# Designing a minibinder for a Bradyrhizobium DUF2188 protein

The target is a DUF2188 domain-containing protein from Bradyrhizobium, or possibly one domain of it.

Target sequence: MHASPVTTRVTMASEHQGIEYTIVQTINPSGWKWSFERHGRSPRTGIAFNRAEAIAAVRRAIDLLLREQQRQ

Starting minibinder, 89 residues: NVDAEEAKRLRRKIELLLKILEELAKKSKGKLKNKIKKAIKQIREMLKTITPDEIENFSERVAYKVKDFIKAAKGDDKAKEAFERIVKD

This is the structural model for those sequences.
């Protein structure tokens, strides 16, 4: 790795249960932001202290969304 | 999704959890004290930008972090009691 930038922003795109999500490392404040799109609504978002927590949180949020859609 | 009243309650919950961290930091030394102080700063900075839709997930993350610090501080009894009162509400 050559010269690194002063700040680094990591973006990850993946999928859980057929729903794509993104993970972004933030600066000021330092943290991890996750998001996924929802049909007919604004994106669902959240923040976490590290990458692993962000991934777990977004997967859980997707699971809750899908459970909500199945209540009947 | 979380309404405005629930968001206010969750923000208050996070502030109470921060007070536990502040007391733990006062009692702690060395690397643990520094870790707690960094966590307090990070949580306060995140609170400035967090939206009502994000607050519930964030409050869960803060609670887990406080629980871990109480463990690291060898289960301070006063902190443990305060924590349990907060998460049961």
């Amino acid at each position: 790795m050559h010269a690194s930038p002063v700040t680094t922003r990591v973006t990850m795109a993946s999928e859980h249960q057929g729903i794509e999500y993104t993970i972004v490392q933030t600066i000021n404040p330092s943290g991890w932001k996750w998001s996924f799109e929802r049909h007919g609504r604004s994106p669902r978002t959240g923040i976490a202290f590290n990458r692993a927590e962000a991934i777990a949180a977004v997967r859980r949020a997707i699971d809750l969304l899908l459970r909500e859609q199945q209540r009947q | 999704n979380v309404d405005a009243e629930e968001a206010k309650r969750l923000r208050r919950k996070i502030e109470l959890l921060l007070k536990i961290l502040e007391e733990l930091a006062k009692k702690s030394k060395g690397k643990l004290k520094n870790k707690i102080k960094k966590a307090i700063k990070q949580i306060r900075e995140m609170l400035k930008t967090i939206t009502p839709d994000e607050i519930e997930n964030f409050s869960e993350r803060v609670a887990y972090k406080v629980k871990d610090f109480i463990k690291a501080a060898k289960g301070d009894d006063k902190a443990k009691e305060a924590f349990e009162r907060i998460v049961k509400d």

Every structure and outcome here comes from computer prediction, and no affinity was measured.

## Two helices against the target's Ile47 and Phe49

Round 1 put valine in place of the binder's Gln42 and tryptophan in place of Phe58, and was predicted to diminish binding. In the template (the best design so far, on which each round was built), Gln42 on helix 2 hydrogen-bonded to the backbone of the target's Ser30 and touched its Phe49. Phe58 on helix 3 rested on the target's Ile47 and Phe49. The variant had no reliable pose, but valine's side chain cannot hydrogen-bond, and tryptophan may have been too bulky.

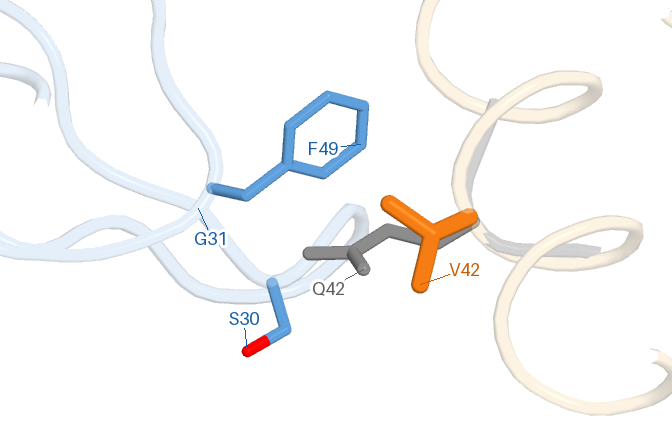
Valine in place of Gln42, laid onto the earlier design's pose near the target's Ser30 and Phe49, with the old side chain gray, the new one orange and target residues blue. Here and below, any dashes link polar atoms that lie close in one sampled model; the text counts only contacts that most of the models share.

Round 2 tried tryptophan in place of Met46 and glutamine in place of Asn57, and predicted binding stayed about level. Trp46 kept methionine's contacts with the target's Pro29 and Ile47, but both it and Phe58 lost touch with Phe49. Gln57 still lay against the target's Trp34, and also reached Gly46 and hydrogen-bonded to the Ile47 backbone. Gains and losses may have cancelled, and the template stayed.

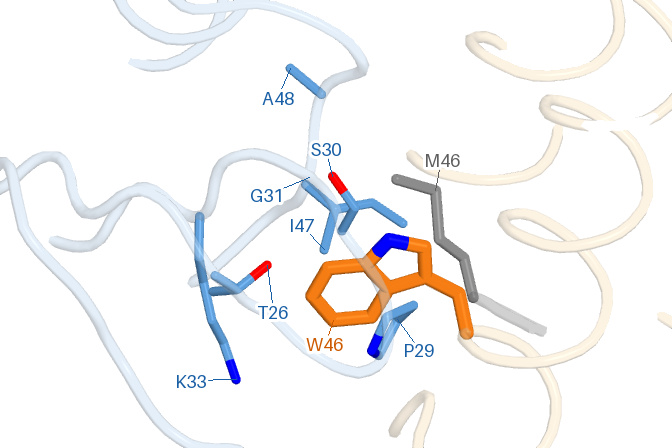
Tryptophan in place of Met46, near the target's Pro29 and Ile47.

Predicted binding also held steady in round 3, with tryptophan in place of Met46 and valine in place of Arg61. Trp46 spread onto the target's Gly31 and Lys33, while it and Phe58 again left Phe49. Val61 touched Phe49 as arginine had, hinting that this contact did not need a long, charged side chain. Neither swap was kept.

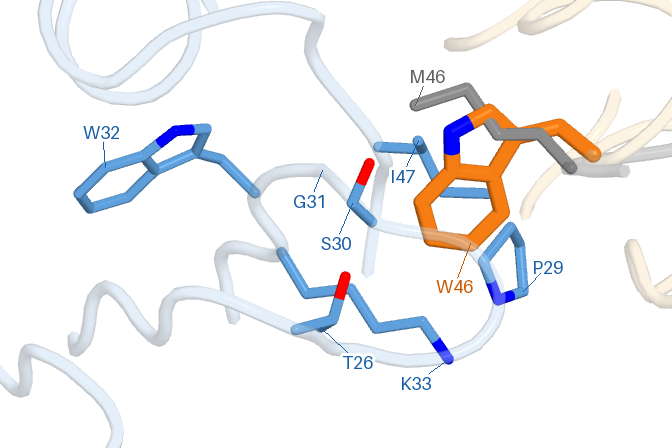
Tryptophan in place of Met46, beside the target's Pro29, Gly31, Lys33 and Ile47.

## Around the target's Thr45 and Pro29

Arginine in place of Gln42 and histidine in place of Glu54, in round 4, were predicted to diminish binding sharply. The binder's Glu54, on helix 3, had lain against the target's Thr45 and hydrogen-bonded to it. Histidine lacks that reach and negative charge, while arginine may have fitted poorly beside the target's Ser30. With no dependable pose, either swap could have been responsible.

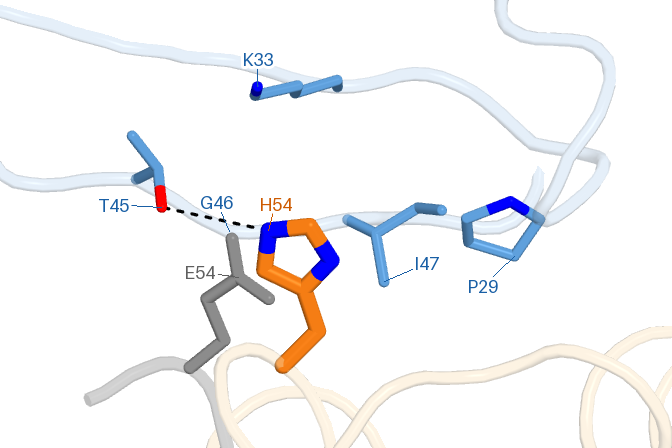
Histidine in place of Glu54, near the target's Lys33 and Thr45.

Round 5 placed threonine at both Glu45 and Glu54 of the binder, which was predicted to diminish binding. Glu45 had only grazed the target's Pro29, so Glu54 seemed the likelier loss: threonine may be too short to reach the target's Thr45. The model could not place this variant with confidence.

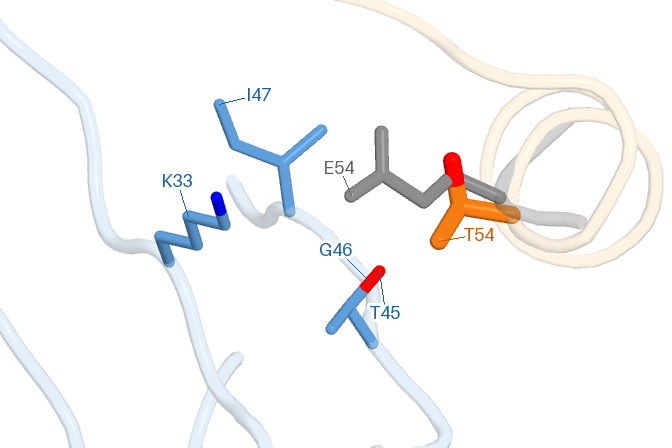
Threonine in place of Glu54, with the target's Lys33, Thr45 and Ile47.

Round 6 brought tryptophan in place of Met46, isoleucine in place of Thr49, arginine in place of Tyr64 and glutamine in place of Asp89. Together they were predicted to boost binding, and all four entered the template.

Trp46 covered the target's Thr26, Pro29, Gly31 and Ile47 and hydrogen-bonded to the Ser30 backbone, a job suited to a broad ring with an NH group. Ile49 offered Pro29 a fully nonpolar neighbor, while Arg64 and Gln89 made no lasting contact. Trp46 had already appeared twice without a gain, so it could not take the credit alone.

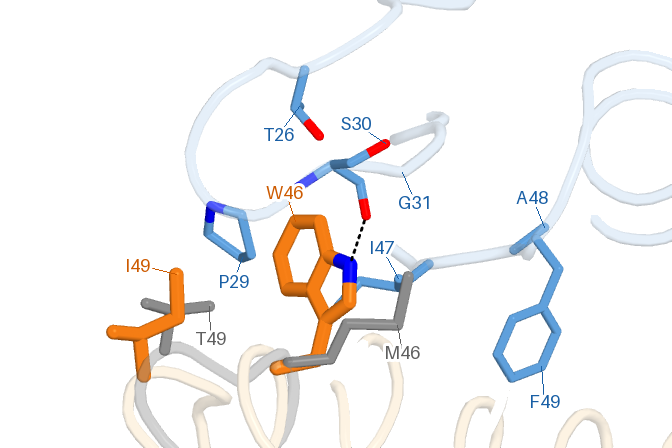
Tryptophan in place of Met46 and isoleucine in place of Thr49, around the target's Thr26, Pro29, Ser30 and Ile47.

## Helix 3 along the target's strands

Glutamine in place of both Glu45 and Asn57 left predicted binding essentially unchanged in round 7. Gln45 touched the target's Pro29 just as glutamate had. Gln57 stayed on Trp34, added Gly46 and moved its hydrogen bond from the target's Thr45 backbone to that of Ile47, while the binder's Phe58 lost Phe49. This looked like an even trade, and the template was retained.

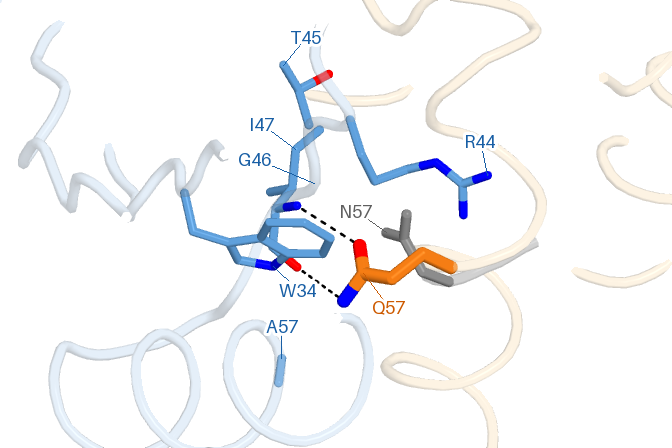
Glutamine in place of Asn57, alongside the target's Trp34, Thr45, Gly46 and Ile47.

A steep fall in predicted binding followed round 8, with methionine in place of Asp53 and tryptophan in place of Glu54. Asp53 had merely brushed the target's Arg44, but in this template Glu54 formed a salt bridge with the target's Lys33 besides its hydrogen bond to Thr45. No trustworthy pose emerged, plausibly because a bulky, neutral ring could not stand in for that carboxylate.

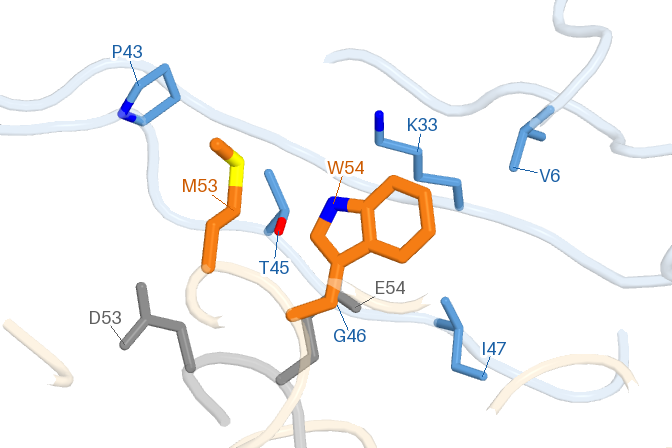
Tryptophan in place of Glu54 and methionine in place of Asp53, near the target's Lys33 and Thr45.

Round 9, with arginine in place of Glu54 and lysine in place of Arg61, was predicted to diminish binding greatly. Arg61 had paired with the target's Glu53 while sitting near its like-charged Arg60, and lysine preserved that charge. Arg54, however, put a positive charge where the target's Lys33 had found a negative partner. Repulsion was a reasonable guess, though there was no firm pose to confirm it.

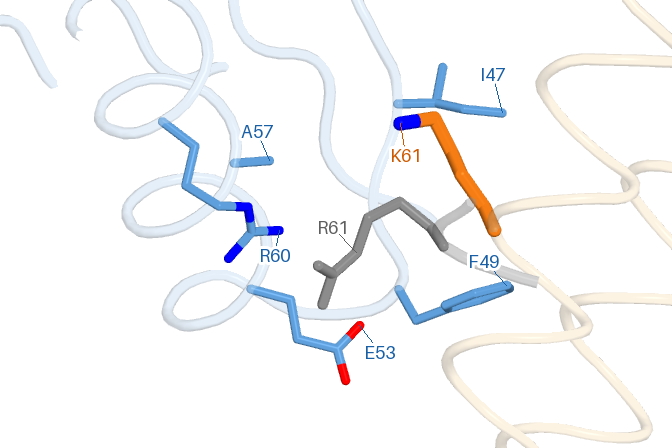
Lysine in place of Arg61, near the target's Phe49, Glu53 and Arg60.

In round 10, alanine in place of Asp53 and leucine in place of Phe58 were predicted to diminish binding, and the pose became uncertain. Asp53 had little contact to lose, whereas Phe58 had spanned the target's Ile47 and Phe49. Leucine is hydrophobic too, but perhaps could not cover them as a flat ring did.

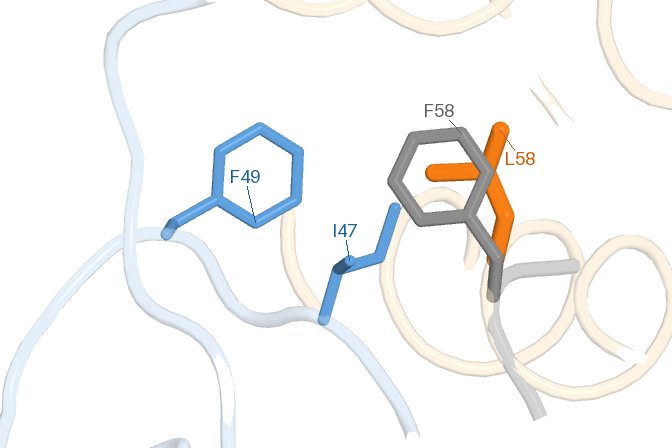
Leucine in place of Phe58, facing the target's Ile47 and Phe49.

Round 11 used aspartate in place of Asn57 and glutamate in place of Lys65, and predicted binding declined. Asn57 had hydrogen-bonded to the target's Thr45 backbone, and aspartate lacks its donor group. Lys65 had touched the target's Phe49 and formed a salt bridge with its Glu53, which glutamate would be expected to repel. No convincing pose was found to separate these explanations.

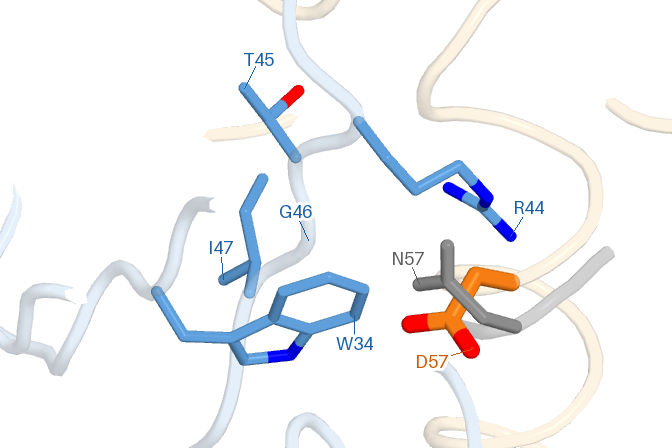
Aspartate in place of Asn57, near the target's Trp34 and Thr45.

## Helix 2 and the loop that follows it

Tyrosine in place of Glu45 and lysine in place of Ile50 were predicted to diminish binding severely in round 12. Glu45 had touched the target's Pro29, and Ile50, in the binder's loop, had nestled against its Ile47. Putting a charge on that greasy spot may have been costly, though the unresolved pose left tyrosine under suspicion too.

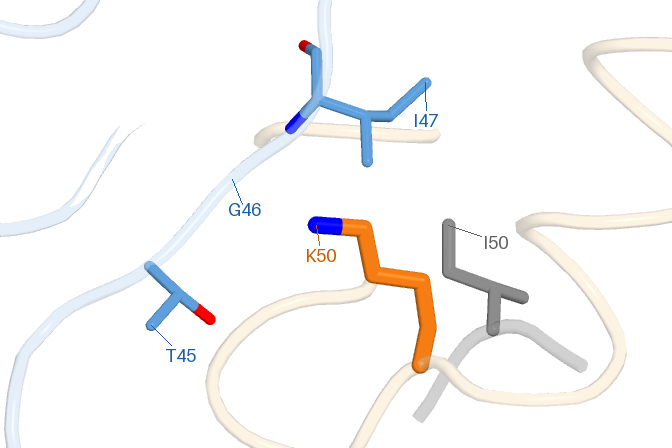
Lysine in place of Ile50, beside the target's Ile47.

Round 13 introduced asparagine in place of Gln42 and arginine in place of Ala63, and was predicted to boost binding substantially. Both joined the template. The shorter Asn42 kept the hydrogen bond to the target's Ser30 backbone but gave up Phe49, and Arg63 had no steady target contact. Elsewhere, the binder's Ile49 reached the target's Pro5, and Lys65 lost its salt bridge. Helix 2 may have settled more snugly, but these contacts did not fully explain so large a gain.

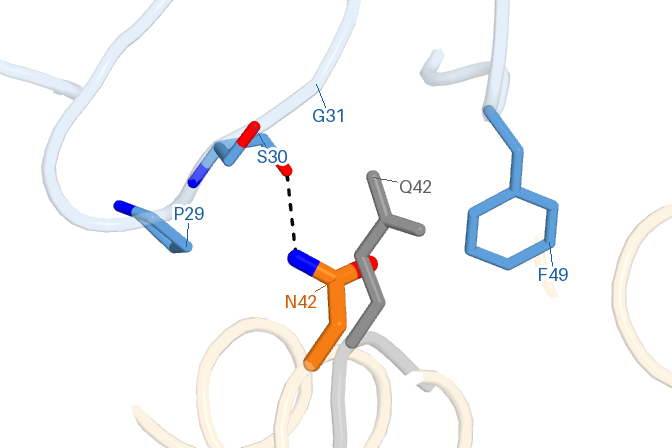
Asparagine in place of Gln42, near the target's Ser30 and Phe49.

Round 14 combined tyrosine in place of Asn42, methionine in place of Ile43, and glutamate in place of both Asp53 and Lys65. The set was predicted to diminish binding markedly.

Tyr42 kept the Ser30 hydrogen bond and added packing on the target's Pro29, Ser30 and Phe49, while Met43 stayed on Phe49. But position 53 lost a backbone hydrogen bond to the target's Arg44, and Glu65 left Phe49. Trp46 and Glu54 found new packing yet lost their hydrogen bonds to Ser30 and Thr45, and Ile49 slipped off Pro5. Extra packing apparently did not make up for these losses.

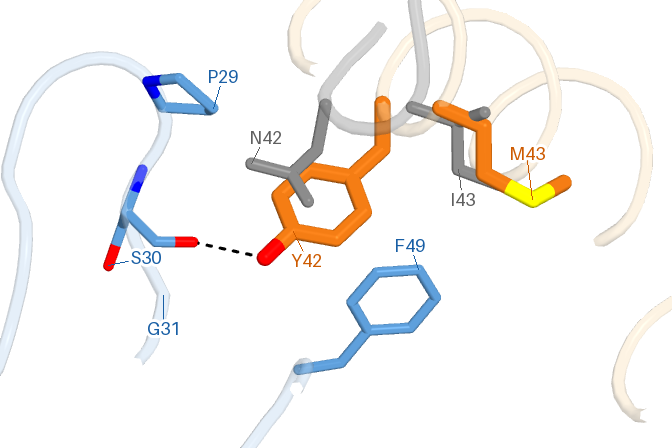
Tyrosine in place of Asn42 and methionine in place of Ile43, by the target's Pro29, Ser30 and Phe49.

## Helix 3, from the target's Lys33 to its Arg60

Round 15 tested tyrosine in place of Glu45, glutamine in place of both Glu54 and Asn57, and tryptophan in place of Arg61. Predicted binding dropped steeply, with no credible pose. Gln57 had been tolerated before, but Gln54 removed the charge that paired with the target's Lys33. The large rings might also have crowded the target's Pro29 and Phe49, which Glu45 and Arg61 had touched.

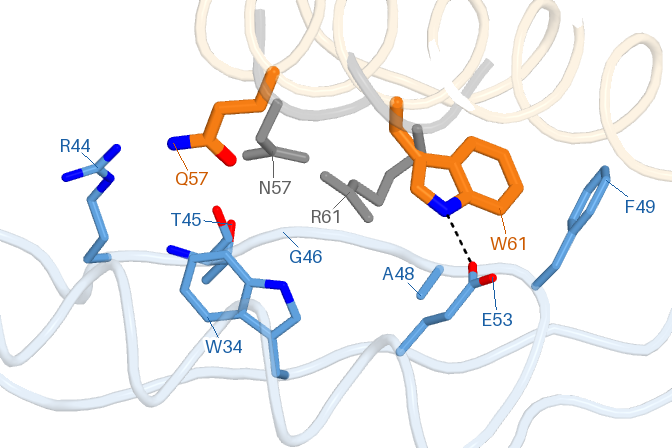
Tryptophan in place of Arg61 and glutamine in place of Asn57, with the target's Trp34, Thr45, Phe49 and Glu53.

Arginine in place of Glu54 and aspartate in place of Asn57, in round 16, were predicted to diminish binding heavily. The binder again had no settled pose. Both original residues had hydrogen-bonded to the target's Thr45, and Glu54 had also paired with Lys33, so the swaps probably disrupted the same polar patch.

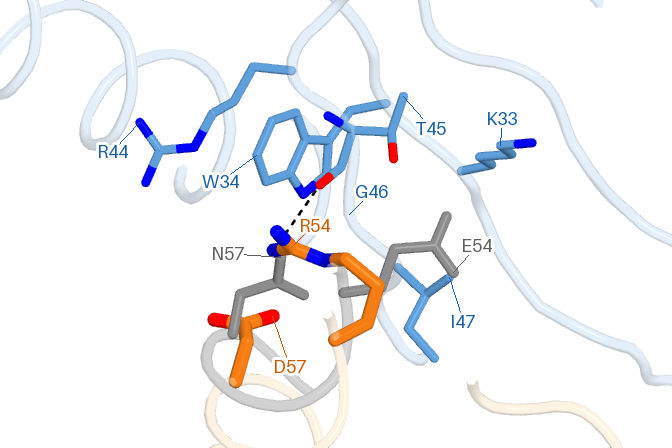
Arginine in place of Glu54 and aspartate in place of Asn57, near the target's Lys33, Trp34 and Thr45.

Round 17 put alanine in place of both Glu5 and Asn57, which was predicted to diminish binding. Position 5, on helix 1, had no steady target contact before or after. Ala57 lost the hydrogen bond to the target's Thr45 backbone and only skimmed Trp34, making the missing amide the likelier cause.

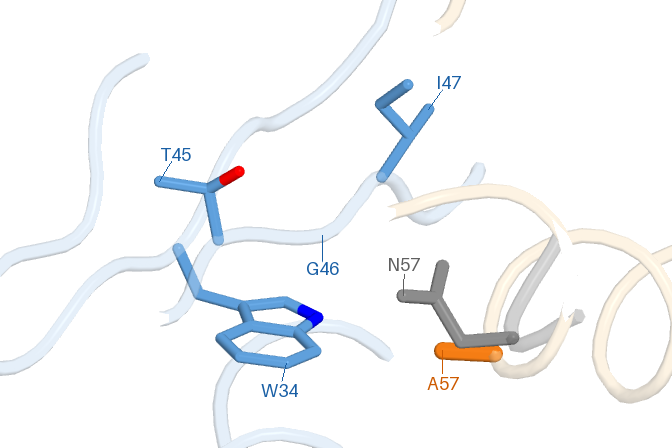
Alanine in place of Asn57, near the target's Trp34 and Thr45.

Alanine in place of Arg61 and leucine in place of Lys65 were predicted to boost binding in round 18, and both were carried forward. Each still touched the target's Phe49, now with a wholly nonpolar side chain. Position 61 gave up its salt bridge with the target's Glu53 but also escaped the like charge of Arg60, although the binder's Arg64 now came close to that residue. A greasier setting for Phe49 may have outweighed the lost ion pair.

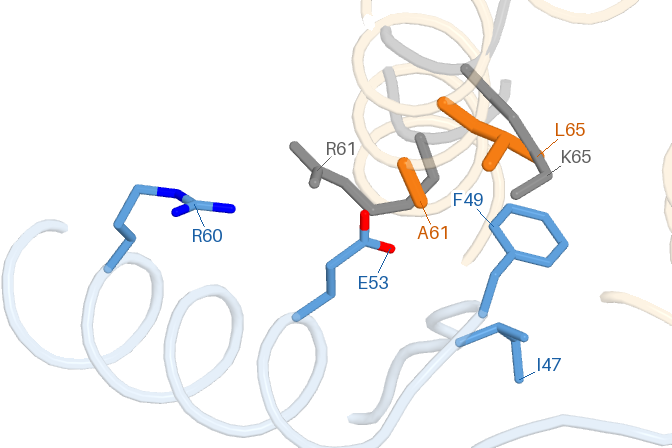
Alanine in place of Arg61 and leucine in place of Lys65, around the target's Phe49, Glu53 and Arg60.

## The target's Pro29 loop

Round 19, with tyrosine in place of Trp46 and valine in place of Ile49, was predicted to diminish binding by a wide margin. Tyr46 hydrogen-bonded to the target's Thr26 and the backbone of Pro29, Ser30 and Gly31, but no longer packed against Pro5 or Thr26. Val49 kept Pro29 and lost Pro5, while Glu54 stopped packing against the target's Thr45. The new hydrogen bonds seemed a poor exchange for the coverage of the larger side chains.

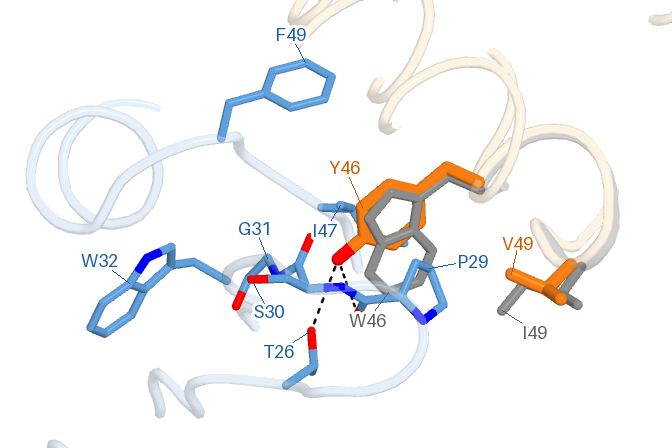
Tyrosine in place of Trp46 and valine in place of Ile49, by the target's Thr26, Pro29, Ser30 and Gly31.

## What this target wants from a binder

The best design overall came from round 18 and was predicted to bind far better than the start. It carried Asn42, Trp46, Ile49, Ala61, Arg63, Arg64, Leu65 and Gln89.

Final sequence: NVDAEEAKRLRRKIELLLKILEELAKKSKGKLKNKIKKAIKNIREWLKIITPDEIENFSEAVRRLVKDFIKAAKGDDKAKEAFERIVKQ

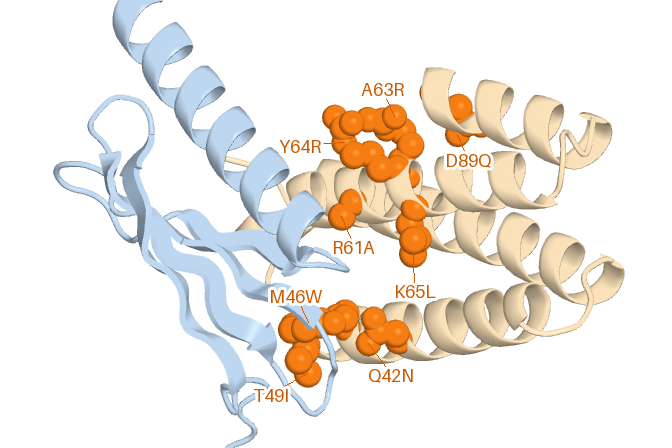
The final complex, with the target pale blue, the binder pale orange and side chains that differ from the start as orange spheres.

Since swaps always came in groups, these preferences are inferences. On helix 2, the predictions favored a small amide, Asn42, bonding to the target's Ser30 backbone, and large hydrophobic side chains, Trp46 and Ile49, covering its Pro5 and Pro29. Around the target's Phe49 they favored the nonpolar Ile43, Phe58, Ala61, Val62 and Leu65, with Phe58 also reaching Ile47.

Along the target's strands, they favored a carboxylate at binder position 54 for Lys33 and Thr45, and an amide at 57 to bond with the backbone. Every variant that replaced Glu54 had weaker predicted binding. The predictions also argued, more tentatively, against lysine at 50, aspartate or alanine at 57, glutamate at 65, replacing Phe58, and shrinking positions 46 and 49 together.